User: The target is a DUF4783 domain-containing protein: MDFMKHWILSICFIIAGFANANAQTETDMVVRALKTANPDLITTYLDDYVDMKLLDKDEVKNMSKNQAAMALKLFYSDNNIKGFEKVSDGGKGNLVYILGKLTTSGKSYSITVQLKQKNGTLYIITMRIS

The starting minibinder is: SDEDREREIRRLIRKLERLLRQLEREGRLSPRIERQLEQVVREVKGVEGADIIVLTLIVQLFEILLATDDPDRIDLNVMAAEKALPILIARAAQ

The predicted pose of the binder on its target:
Amino acid sequence: MDFMKHWILSICFIIAGFANANAQTETDMVVRALKTANPDLITTYLDDYVDMKLLDKDEVKNMSKNQAAMALKLFYSDNNIKGFEKVSDGGKGNLVYILGKLTTSGKSYSITVQLKQKNGTLYIITMRIS
Amino acid sequence: SDEDREREIRRLIRKLERLLRQLEREGRLSPRIERQLEQVVREVKGVEGADIIVLTLIVQLFEILLATDDPDRIDLNVMAAEKALPILIARAAQ
């Protein structure tokens, strides 16, 4: 319990240090999309090309948006992904990260998302699930 | 034991912090730093911890660093790791 209060204060300082309300608003939109566990919504945030690593499969670099969207939709369906819990997010310049946990009906997966801001909008450039 | 596992996690986290500082100073992913990061990532993967999700997130974060060969991206990824690692370390230590 003691570390919860200390951690909250540290998170507040980190957020204030970035000082970009539009970037945090865009990050929160992606986090909300992840929480829906709706791959149709999540895939609207994919950039034109994405690096994707799903579980034990080999990483695919520069996967096209359409291929990445199909792979993610299949992954969500095959693994019955039901939710997302954020562990951390942050950013510097035009890069943002989101770290968290995907929840299923019996296990969880770790997920890391990296995004790049282009013209005020965040686009997913990397997704790794393990 | 739980105490042995916790000590091993703390040792690995300190090693990662030192390597991240070295990477920040050099400004590039030298073969020596890359090899040392790969070794620590393998050791983290071998630790059976109470919060496996946090340990796996630490691994994923450094796998992204190891996967990039774009010099412009290395600097930004180091900064992302610097921001996330204290949060992950605090959670892993609990």

All structures and outcomes here are computed predictions, with nothing measured in a lab.

The first round changes the binder's R to E at position 73 and N to D at position 77. What happens?

Reply: Both sit in helix 4, where R73 grazes target I125 and N77 hydrogen-bonds to target Q114. The variant ranks worse, so the starting design remains the current lead. No reliable binding arrangement emerges. The added negative charge may be unfavorable, but neither change is tested alone.

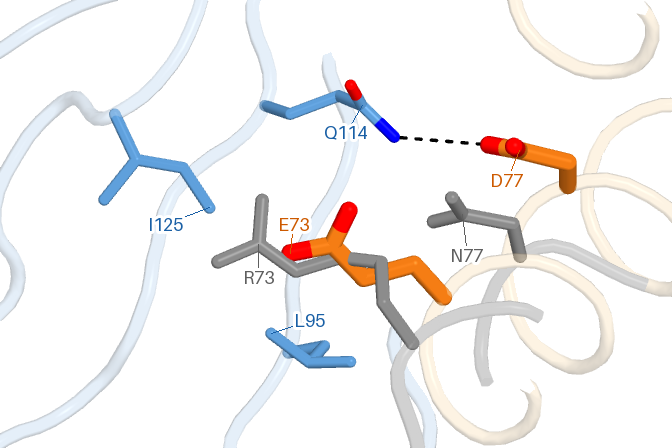
R to E at position 73 and N to D at position 77, with old side chains gray, new ones orange, and target L95, Q114 and I125 blue. These views use one predicted model apiece and draw its polar contacts as dashes; the text goes by what most predictions agree on, which may be fewer bonds.

User: What about T to Y at position 56?

Reply: T56, in helix 3, rests against target S110 and S130. The ranking hardly moves, and the change is dropped. Tyrosine only brushes S110, suggesting that threonine's close packing is not essential.

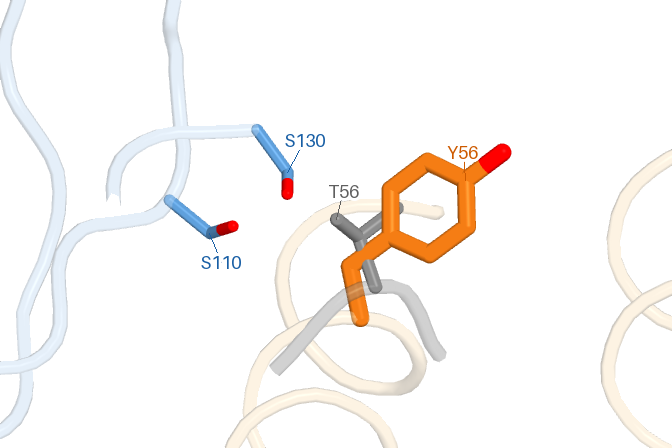
T to Y at position 56, beside target S110 and S130.

User: And R to F at position 73 with L to S at position 88?

Reply: From helix 4, R73 lightly touches target I125, and L88 skims target V87 and L99. The modelled interface deteriorates sharply, so neither change stays. The binder cannot be placed with confidence. Losing such light contacts hardly explains this, though serine might destabilize the helix.

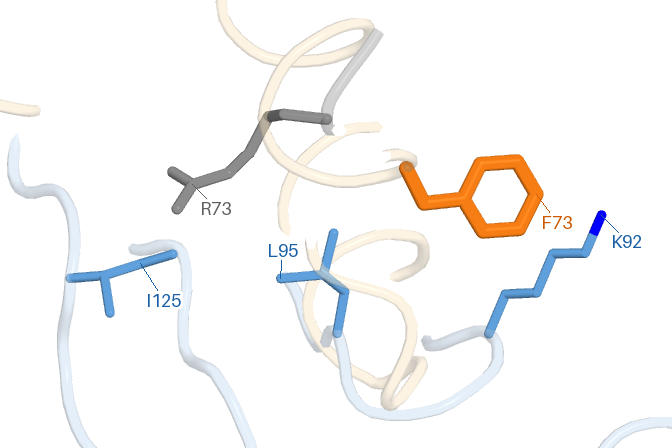
R to F at position 73, overlaid on the earlier pose, with target K92, L95 and I125.

User: What does I to G at position 87 do?

Reply: The binder's I87, in helix 4, makes glancing contact with target V87 and S88. This design ranks far better and becomes the current lead. Glycine has no steady target contact, while binder D69 gains a salt bridge to target K61. Removing the side chain may let the binder settle differently, but the contacts leave the size of the gain unexplained.

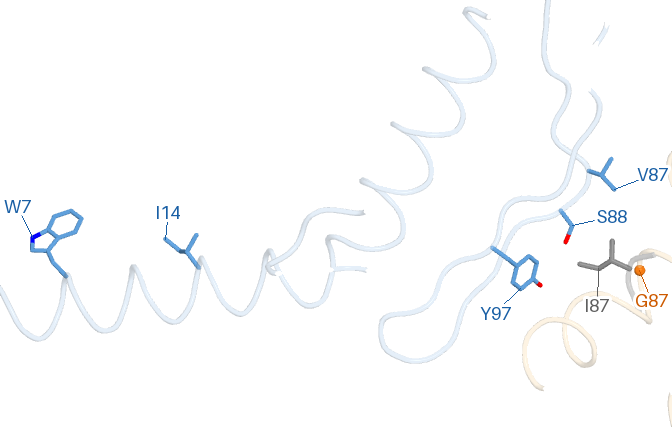
I to G at position 87, with target V87, S88 and Y97.

User: How about L to M at position 57 and A to W at position 84?

Reply: L57, in helix 3, lies against target V87, L99 and S110, and A84, in helix 4, against target Y97. The variant is expected to be a much weaker binder and is discarded. Its placement is uncertain. Tryptophan may be too large for alanine's space, though methionine could contribute too.

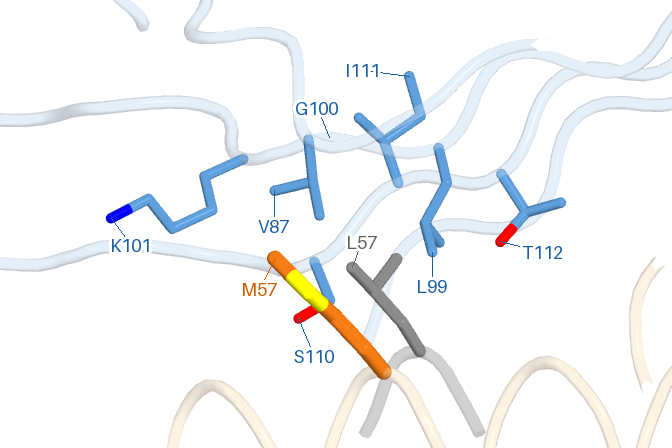
L to M at position 57, among target V87, L99 and S110.

User: Suppose L to M at position 57 comes with L to E at position 76?

Reply: L57 meets the same three target residues, and L76, in helix 4, touches target L95. This pair ranks far worse, leaving the current lead in place. M57 contacts target V87, L99 and G100, while E76 keeps L95 and hydrogen-bonds to the backbone of target N94. Binder A67 and D69 lose their links to target K61, and binder R73 comes near the likewise positive target K116. A carboxylate may be costly beside nonpolar L95, but methionine also remains suspect.

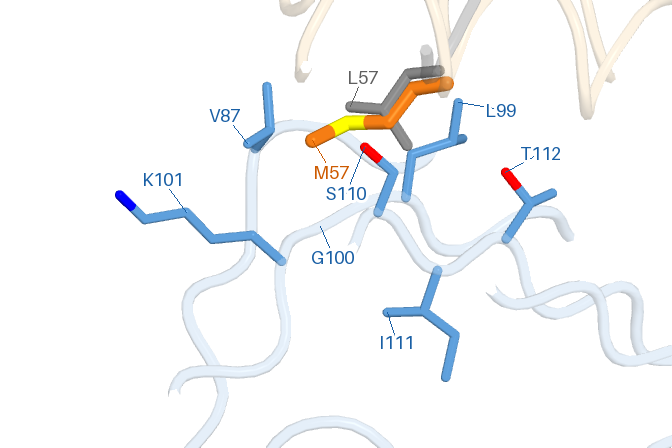
L to M at position 57, with target V87, L99, G100 and S110.

User: What comes of Q to Y at position 60 and A to E at position 67?

Reply: Both are in helix 3. Q60 hydrogen-bonds to the target backbone at S110, T112 and R128 and to the side chains of T112 and S130. The backbone of A67 bonds to target K61. The ranking is much worse, and the pair is rejected. No dependable pose appears. A bulky ring probably cannot replace glutamine's amide, which both donates and accepts hydrogen bonds, although the glutamate's share is unknown.

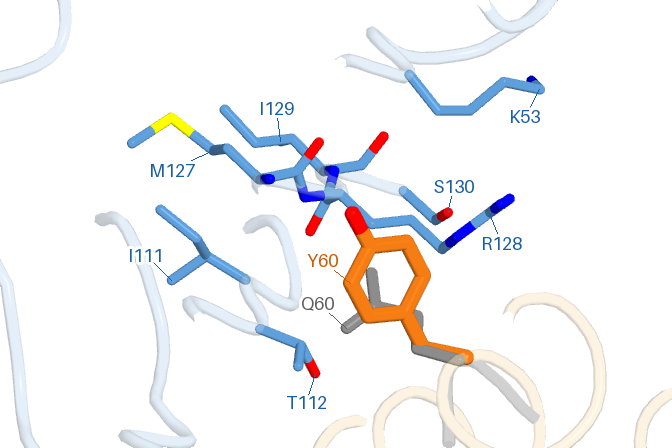
Q to Y at position 60, overlaid on the earlier pose, with target T112, R128 and S130.

User: This round has I to R at position 9 and L to N at position 57. How does it fare?

Reply: I9, in helix 1, has no consistent target contact, while L57 sits against target V87, L99 and S110. The modelled interface improves, and both changes enter the current lead. R9 still makes no steady contact, but N57 hydrogen-bonds to target S110 and the G100 backbone. Binder Q60 gains a bond to S110, and binder D75 and L76 reach target K92 and G91, respectively. Losses include binder E63's salt bridge to target R128. Asparagine plausibly suits the polar groups of these strands, though an indirect effect of R9 is possible.

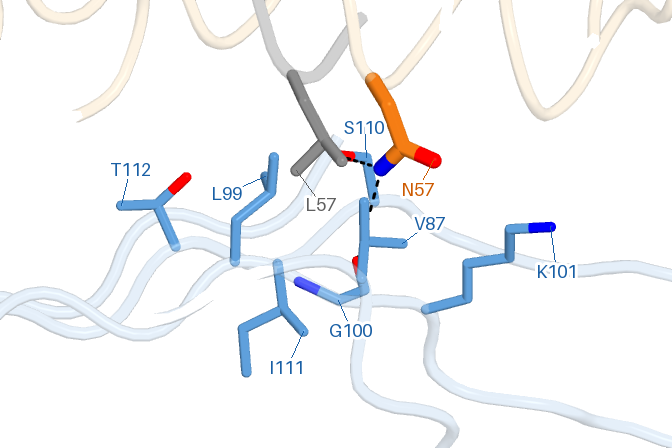
L to N at position 57, with target L99, G100, S110 and I111.

User: What about E to G at position 63 and D to A at position 72?

Reply: E63, in helix 3, now just grazes target S130, as D72, in helix 4, does target L95. The design ranks about level and is not kept. G63 brushes target R128, and A72 has no steady contact. The pose shifts: binder I53 and N57 gain backbone-mediated bonds to target S110 and I111, respectively, and binder V54 meets target V87, while N57 and Q60 lose bonds to the S110 side chain. Neither acidic residue appears essential here.

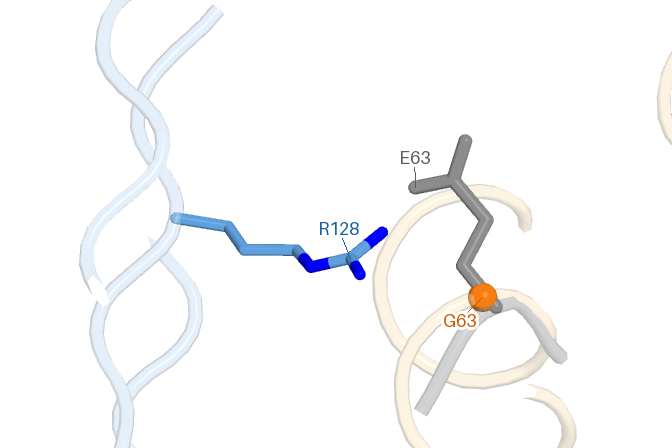
E to G at position 63 near target R128, with the old binder laid onto the new pose.

User: And N to Y at position 57 with Q to S at position 60?

Reply: N57 hydrogen-bonds to target G100 and S110, and Q60 to target S110, T112 and S130. A far weaker binder is expected, so both amides stay. The prediction settles on no trustworthy arrangement. Tyrosine may crowd the strands, and serine may be too short to reach glutamine's partners.

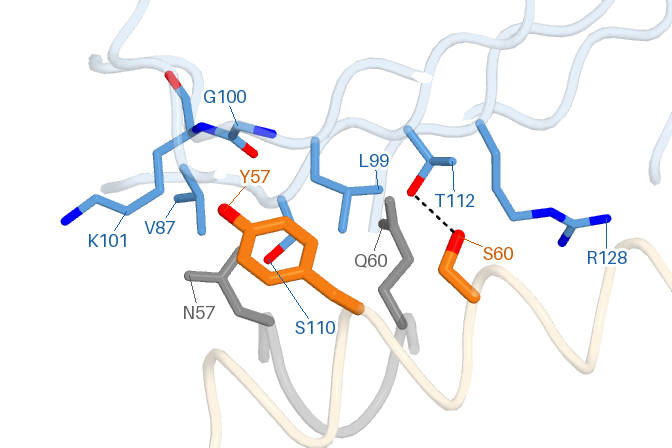
N to Y at position 57 and Q to S at position 60, with target G100, S110 and T112.

User: What follows from I to R at position 64 and A to L at position 80?

Reply: I64, in helix 3, leans on target T112, and A80, in helix 4, on target Y97. The modelled interface deteriorates greatly, and the current lead stands. There is no reliable pose to inspect, but a partly buried charge at 64 or extra bulk against Y97 could be responsible.

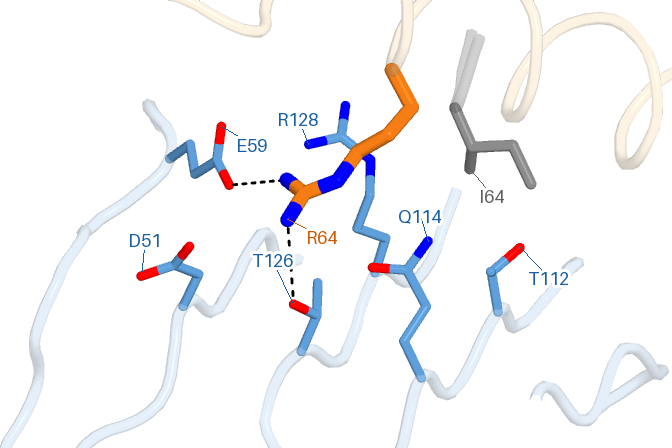
I to R at position 64, with target T112, Q114, T126 and R128.

User: How do D to E at position 72 and N to T at position 77 fare?

Reply: D72 skims target L95, and N77 hydrogen-bonds to target Q114. Together the changes rank far better and are carried forward. E72 and T77 keep those same contacts. Elsewhere, binder I53, V54, N57 and Q60 rearrange their contacts just as in the neutral round at positions 63 and 72, so that alone does not explain the gain. Glutamate may favor the helix, or threonine may fit better beside Q114, but neither can be credited separately.

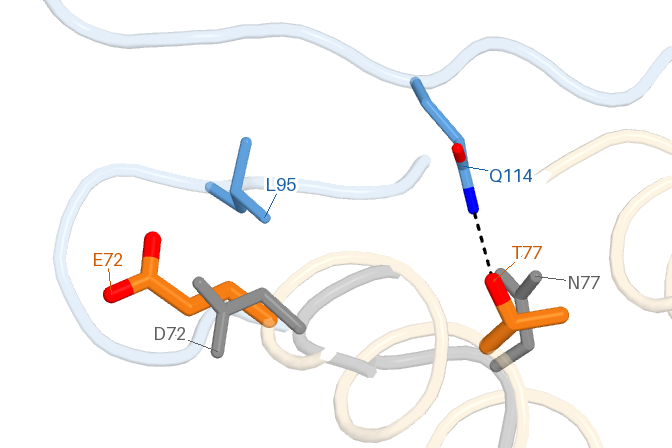
D to E at position 72 and N to T at position 77, with target L95 and Q114.

User: What about L to I at position 76?

Reply: L76 now nestles among target G91, K92, L95, V96, Y97 and Q114. Predicted binding is essentially unchanged, so leucine stays. Isoleucine keeps these partners except K92 and Q114, and binder D75 and R73, respectively, also lose contacts with those two. A similarly sized hydrophobic side chain seems sufficient.

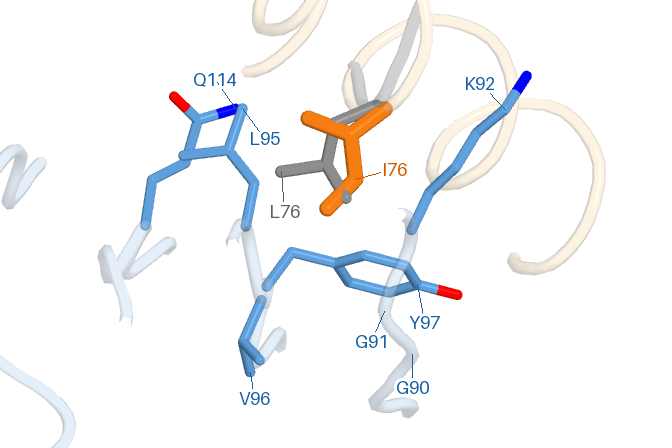
L to I at position 76, among target G91, L95, V96 and Y97.

User: And L to Y at position 61?

Reply: The binder's L61, in helix 3, presses against target L99. The design ranks much worse and is set aside. It has no convincing pose, suggesting that a larger, hydroxyl-bearing ring disturbs packing against the target or within the binder.

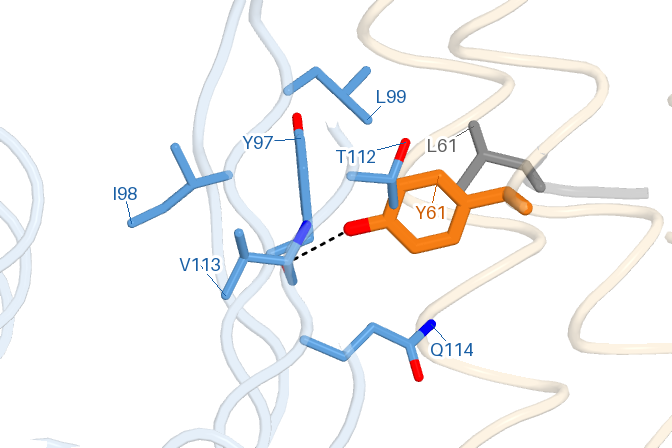
L to Y at position 61, with target Y97, L99 and T112.

User: What does V to T at position 54 do?

Reply: V54, in helix 3, contacts target V87. The modelled interface holds steady, and valine is retained. Threonine makes the same contact, probably because it has nearly the same branched shape.

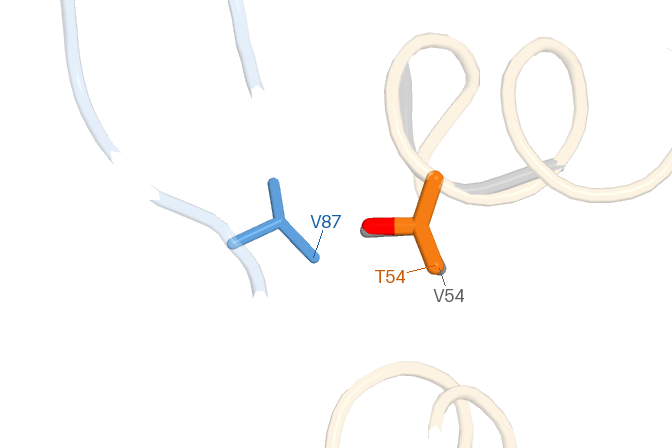
V to T at position 54, beside target V87.

User: How about L to F at position 76 with A to K at position 80?

Reply: L76 fills the patch around target G91, L95, Y97 and Q114, and A80 also touches Y97. This is expected to be a much weaker binder, and neither change is adopted. F76 gains target G90 but loses Q114. K80 hydrogen-bonds to target S88 and lies along Y97 and L99. Binder L61 and T77 also gain contacts with Y97, but binder R73 loses its salt bridge to target D51, and binder T56 and I64 lose packing against target S130 and Q114, respectively. The larger side chains may make new contacts at the expense of the overall fit.

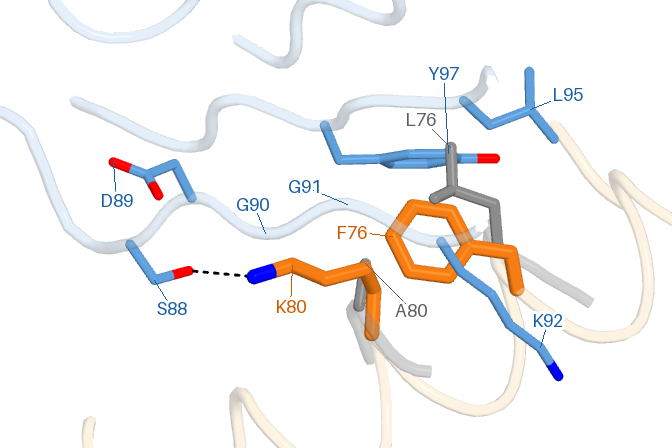
L to F at position 76 and A to K at position 80, with target S88, G90, L95 and Y97.

User: Which design is best overall, and what does this target want?

Reply: The best carries I to R at position 9, L to N at position 57, D to E at position 72, N to T at position 77 and I to G at position 87. It ranks far better than the start and has a confidently predicted interface.

Its sequence is: SDEDRERERRRLIRKLERLLRQLEREGRLSPRIERQLEQVVREVKGVEGADIIVLTNIVQLFEILLATDDPERIDLTVMAAEKALPGLIARAAQ

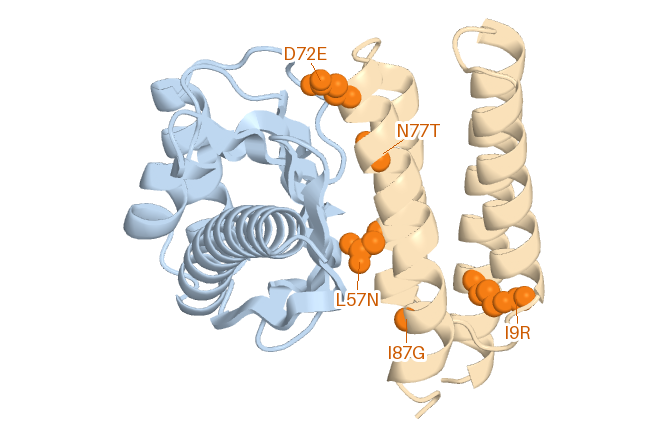
The final complex, with the target pale blue, the binder pale orange and side chains that differ from the start as orange spheres.

The predictions favor helices 3 and 4 lying against the target's strands. On helix 3, they favor amides at 57 and 60 that hydrogen-bond to the target backbone, alongside aliphatic L61 on target L99 and I64 on target Q114, T126 and R128. On helix 4, they favor R73 pairing with target D51, leucine or isoleucine at 76, a small neutral polar residue at 77 bonding to Q114, and alanine at 80 against target Y97. Glycine at 87 is the only gain isolated to a single change, while positions 54, 56 and 63 show some tolerance.

The predictions disfavor tyrosine at 61. On the less certain evidence of paired changes, they also disfavor methionine or tyrosine at 57, replacing Q60 or R73, charges at 64, 76 or 77, and added bulk at 76, 80 or 84.